Sequence edits in a minibinder against HypA

The binder covered an exposed strand edge and the neighbouring helix of HypA, a hydrogenase maturation factor from Enterobacteriaceae. This surface offered backbone groups for strand pairing and hydrophobic side chains bordered by charged ones.

Target sequence: MHELSLAFSVVELLEEQSKSQTFKRVTDVWIDIGALACIEPQALESGLRSASQGTLAQGARFHLRTQPASAWCFECQQPFSTPHHRGDCPRCGSHQIQVAKGDEMRLKEIAVE

Starting binder, 80 residues: RRILKPLLEISRVKGKMIIRRARIKYTGNTIKAKIIVTIIDENGEIKKFEKDVELPNGDFEELEKIADEFEREVIKKYIQ

The binder's first two strands paired with the target between Met105 and Val112, while its third lay against the helix near target Leu13, Glu16 and Gln17. All structures and binding effects described here, however reasonable they appear, were computed and not measured.

1. Leucine in place of Lys5, with glycine in place of Ala22, made predicted binding much weaker. The new loop leucine contacted target Gln17, Leu107 and Ile110, but the third-strand glycine lost a backbone hydrogen bond to target Gln17. The binder shifted, and its Arg2 lost hydrogen bonds to target Gln21 and Thr22. The starting design remained the incumbent.

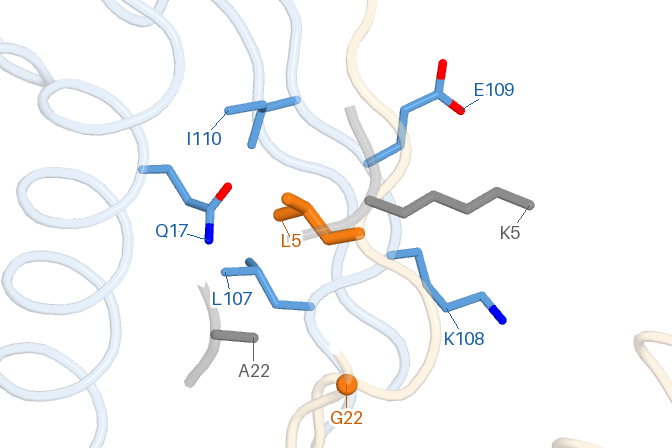
Leucine and glycine in place of Lys5 and Ala22 near target Gln17 and Leu107, with old side chains gray, new ones orange and target residues blue. These views use one predicted model apiece and draw its polar contacts as dashes; a bond that most other predictions lack is treated as absent in the text.

2. Methionine in place of Leu4, aspartate in place of Glu9 and asparagine in place of Arg21 were together predicted to destabilize the complex. Methionine preserved leucine's contacts, and aspartate kept the salt bridge to target Arg106. The short, neutral asparagine gave up the salt bridge to target Glu16, one plausible cause.

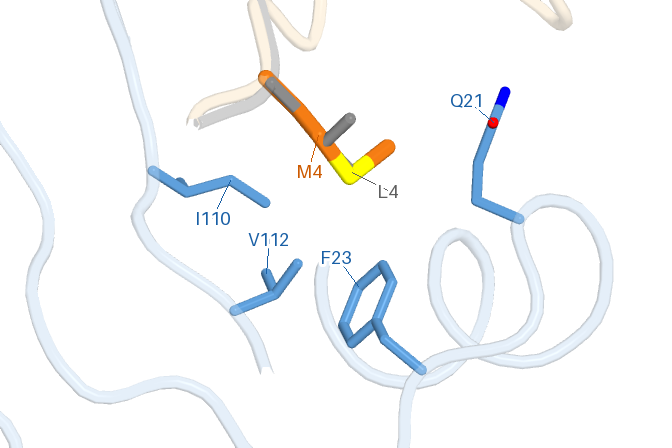
Methionine in place of Leu4, beside target Phe23, Ile110 and Val112.

3. With tryptophan in place of Arg2, threonine in place of Leu8 and aspartate in place of Ile10, predicted binding was far weaker. The variant could not be placed reliably. Both replaced second-strand residues had touched target Leu13 and its hydrophobic neighbours, where polar groups were probably costly to bury.

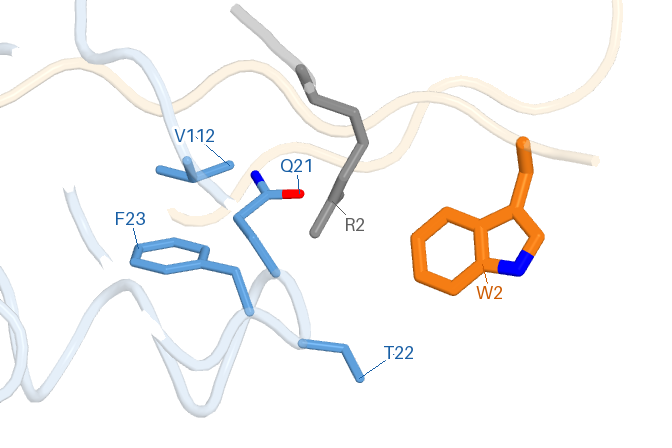
Tryptophan in place of Arg2, superposed on the incumbent's pose near target Gln21, Thr22 and Val112.

4. Leucine in place of Pro6 left predicted binding essentially unchanged. Unlike proline, leucine has a backbone NH, and this loop position now hydrogen-bonded to the backbone of target Lys108. Binder Arg2 lost its bond to target Gln21, possibly offsetting the gain. The edit was not kept.

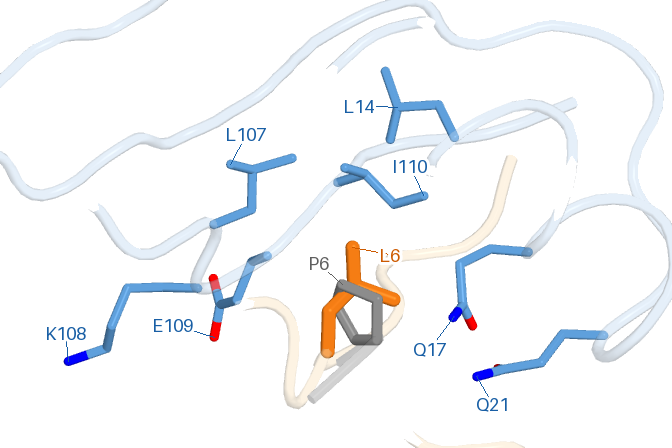
Leucine in place of Pro6, near target Gln17, Leu107 and Lys108.

5. Lysine in place of Arg2, again with leucine in place of Pro6, made no appreciable difference to predicted stability, and the incumbent stood. Lysine retained backbone pairing with target Val112 but lacked the bonds to target Gln21 and Thr22, suggesting that these were dispensable here.

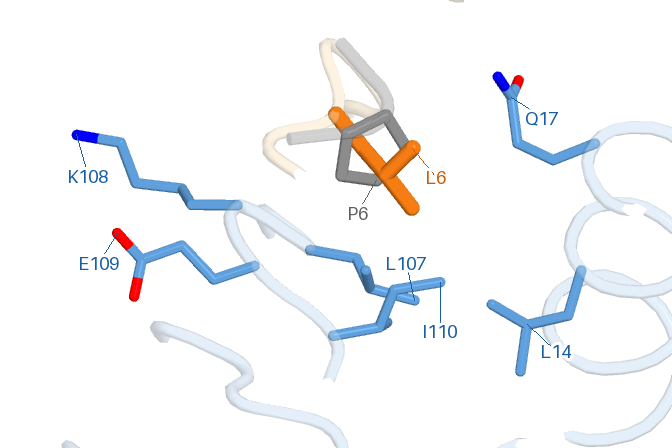
Leucine in place of Pro6, with target Leu14, Lys108 and Ile110.

6. Lysine in place of Arg1 and proline in place of Lys5 were predicted to destabilize the complex severely. No dependable binding geometry emerged. Binder Arg1 had formed a salt bridge with target Asp28, whereas Lys5 had only grazed the target, so any harm from proline probably came through the backbone.

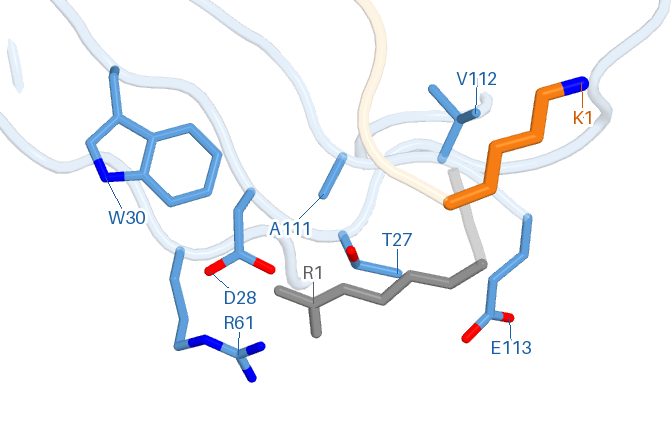
Lysine in place of Arg1, near target Asp28, Trp30 and Glu113.

7. Glutamine in place of Leu8 and leucine in place of Glu64 gave weaker predicted binding. The binder moved, and glutamine lay against the target helix without leucine's packing or backbone bond to target Leu107. The helical edit at 64 removed salt bridges to target Arg106 and Lys108. Either loss could have mattered.

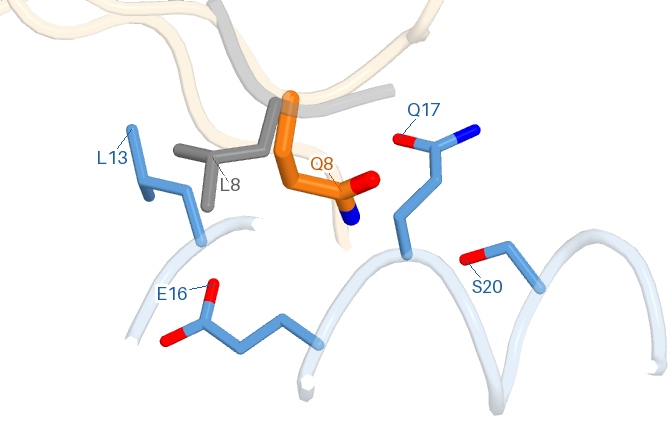
Glutamine in place of Leu8 near target Leu13, Glu16 and Gln17, with the old binder superposed on the new pose.

8. For isoleucine in place of Leu8 with glutamate in place of Arg20, predicted binding was much weaker. The binder's placement became uncertain, although a positive charge near target Arg106 had been removed. Isoleucine branches closer to the backbone and may have fitted poorly between target Leu13 and Leu107, but neither edit was tested alone.

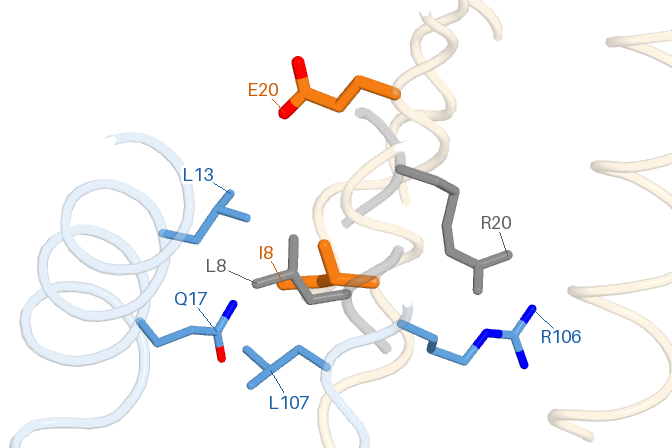
Isoleucine and glutamate in place of Leu8 and Arg20, near target Leu13, Arg106 and Leu107.

9. Arginine in place of Ile3, isoleucine in place of Leu4 and leucine in place of Arg23 were predicted to stabilize the complex. Arginine still lay against target Trp30 and Ala111 and added a salt bridge to Glu109, as suits a long chain with a charged tip. Isoleucine preserved the contacts with target Phe23, Ile110 and Val112, and leucine settled against target Glu16. All three edits entered the incumbent, their separate contributions unresolved.

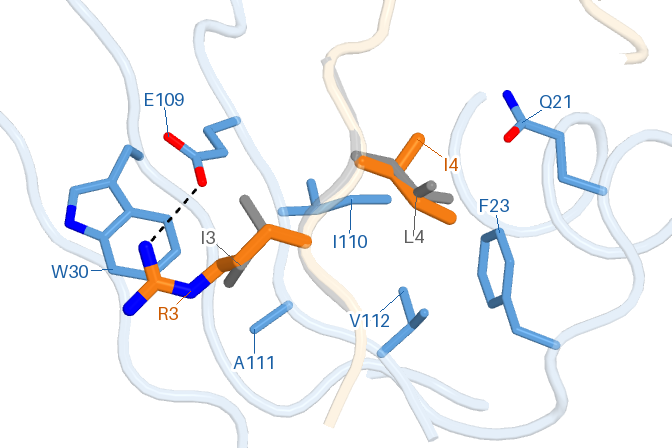
Arginine and isoleucine in place of Ile3 and Leu4, beside target Phe23, Trp30 and Glu109.

10. Methionine in place of Leu8, leucine in place of Ile10 and glutamine in place of Arg21 weakened predicted binding relative to the new incumbent. Strand pairing survived, and methionine kept leucine's contacts. However, binder position 10 lost touch with target Leu6, and the salt bridge from position 21 to target Glu16 became a hydrogen bond.

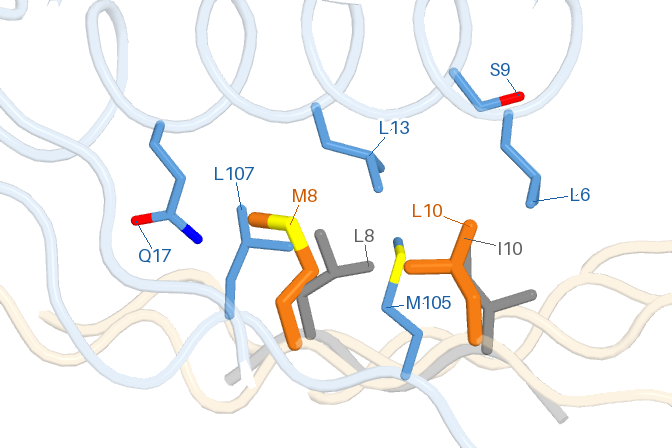
Methionine and leucine in place of Leu8 and Ile10, near target Leu6, Leu13 and Met105.

11. Glutamate in place of Arg21 was, by itself, predicted to destabilize the complex. Packing against target Leu13 disappeared, and the salt bridge to target Glu16 gave way to adjacent negative charges. This acidic side of the helix appeared to favor a positive partner.

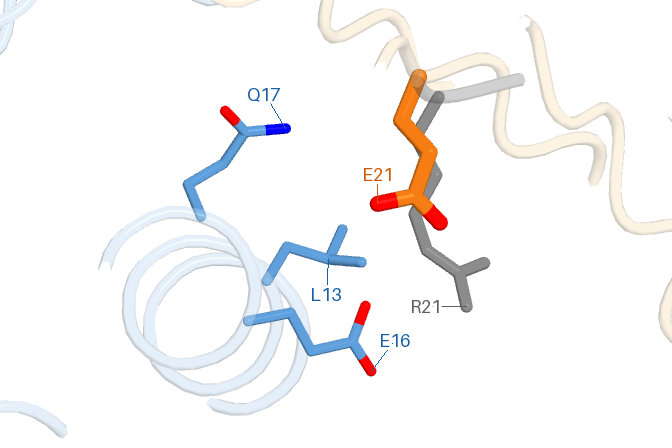
Glutamate in place of Arg21, opposite target Leu13, Glu16 and Gln17.

12. With valine in place of Ile10 and glutamate in place of Asp68, predicted binding was stronger, and both edits were carried forward. Valine maintained contacts with target Leu6 and Met105, while neither residue at helical position 68 engaged the target steadily, so the edited sites offered no direct explanation. Elsewhere, binder Arg12, Met17 and Ile19 gained contacts with target Cys38, His2 and Leu6, respectively, perhaps because the smaller valine allowed a closer approach.

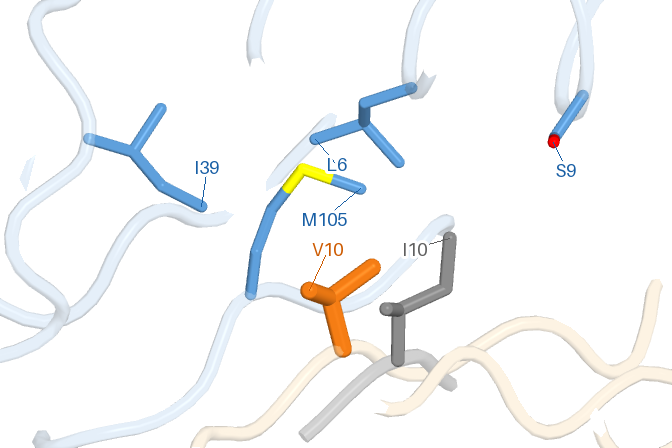
Valine in place of Ile10, near target Leu6, Ile39 and Met105.

13. A variant with glutamine in place of Arg1, alanine in place of Leu8 and isoleucine in place of Leu23 had weaker predicted binding. Glutamine hydrogen-bonded to target Thr27, and isoleucine still met target Glu16. Alanine remained paired with target Leu107 but no longer reached target Val10 or Leu13, making lost hydrophobic packing the likeliest cause.

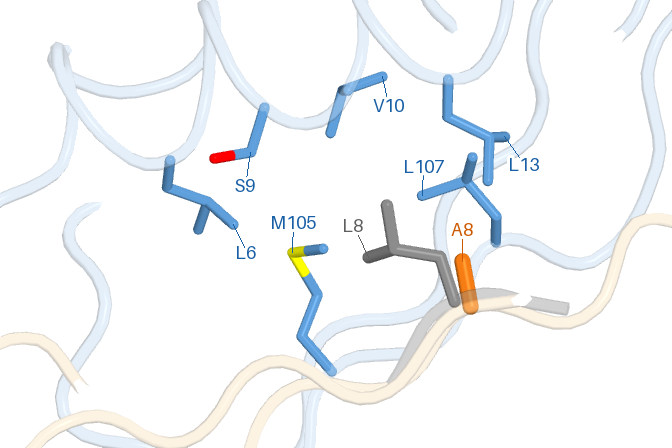
Alanine in place of Leu8, facing target Val10, Leu13 and Leu107.

14. Proline in place of Lys5 and arginine in place of Glu9 were predicted to destabilize the complex greatly. Proline, like lysine, made only glancing contact with target Lys108. Arginine exchanged a salt bridge with target Arg106 for one with target Glu104, and binder Tyr26 lost contact with target Gln21. These changes did not readily explain so large an effect.

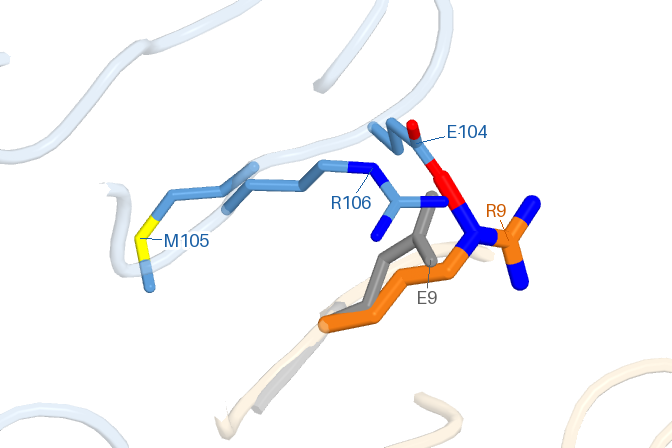
Arginine in place of Glu9, beside target Glu104 and Arg106.

15. Arginine in place of Glu9, alone, left predicted binding about the same and was not retained. With target Glu104 and Arg106 side by side, either charge met both attraction and repulsion. This result implicated proline at binder position 5 in the preceding variant, possibly through distortion of the loop between the pairing strands.

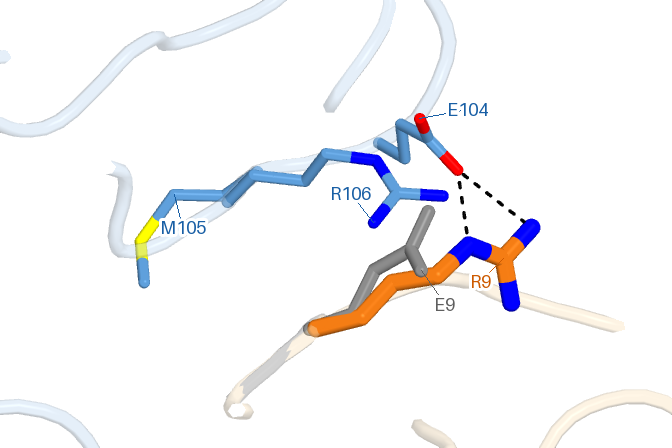
Arginine in place of Glu9, across from target Glu104, Met105 and Arg106.

16. Serine in place of Ile4, lysine in place of Leu8 and valine in place of Ile24 made predicted binding far weaker. The model gave no trustworthy arrangement. Binder Ile24 had bonded to the target through its backbone, which valine could also do, so the likelier causes were a small polar group facing target Phe23 and a charge facing target Leu13 and Leu107.

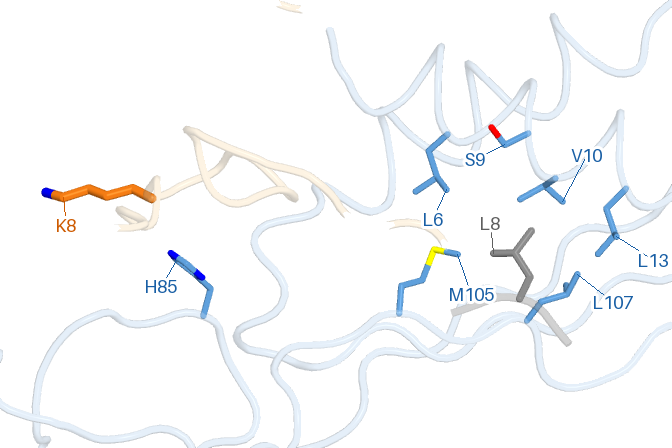
Lysine in place of Leu8, superposed on the incumbent's pose near target Val10, Leu13 and Leu107.

17. Lysine in place of Arg21 was predicted to stabilize the complex, and this variant became the incumbent. Arginine had by then come to pair with target Glu12. Lysine kept that salt bridge and the packing against target Leu13, and added a hydrogen bond to target Ser9 that plausibly accounted for the gain.

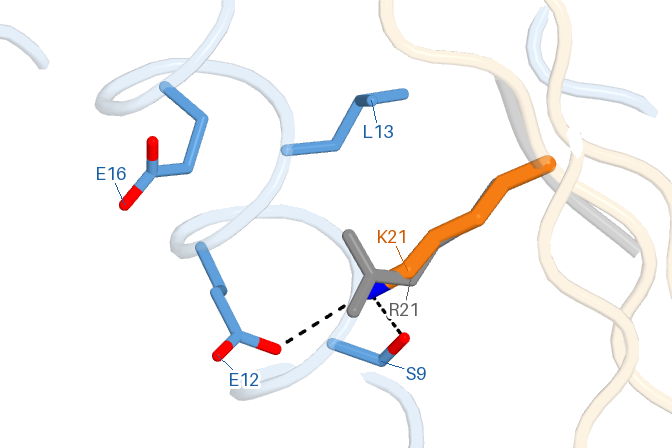
Lysine in place of Arg21, beside target Ser9, Glu12 and Leu13.

18. Leucine in place of Ile4, with proline in place of Glu9, led to much weaker predicted binding. No reliable complex was obtained. Leucine had earlier made the same contacts as isoleucine, so suspicion fell on proline, which could not form the salt bridge to target Arg106 and probably disrupted the binder's second strand.

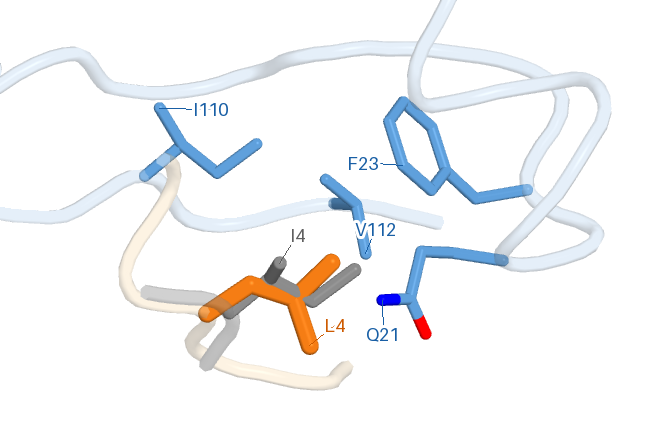
Leucine in place of Ile4, near target Phe23, Ile110 and Val112.

Variant 17 was the best design overall, with far stronger predicted binding than the start. It carried Arg3, Ile4, Val10, Lys21, Leu23 and Glu68.

Final sequence: RRRIKPLLEVSRVKGKMIIRKALIKYTGNTIKAKIIVTIIDENGEIKKFEKDVELPNGDFEELEKIAEEFEREVIKKYIQ

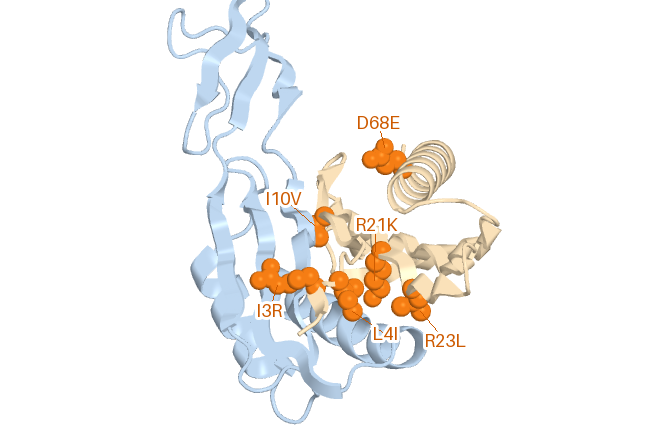
The final complex, with the target pale blue, the binder pale orange and side chains differing from the start shown as orange spheres.

The predictions favored a binder that paired its backbone with the target's strand edge through positions 2, 4, 8 and 10 and filled the adjoining surface with aliphatic side chains. These were isoleucine or leucine at 4, leucine at 8, and valine or isoleucine at 10. Positive residues suited the acidic borders: arginine at 3 opposite target Glu109 and, on the clearest evidence, lysine at 21 near target Ser9 and Glu12. Binder position 6 accepted proline or leucine, and position 9 either charge. The predictions disfavored a negative charge at 21 and, judging from combined edits, neutral amides there, proline at 5 or 9, polar residues at 4 or 10, and every replacement tried for Leu8.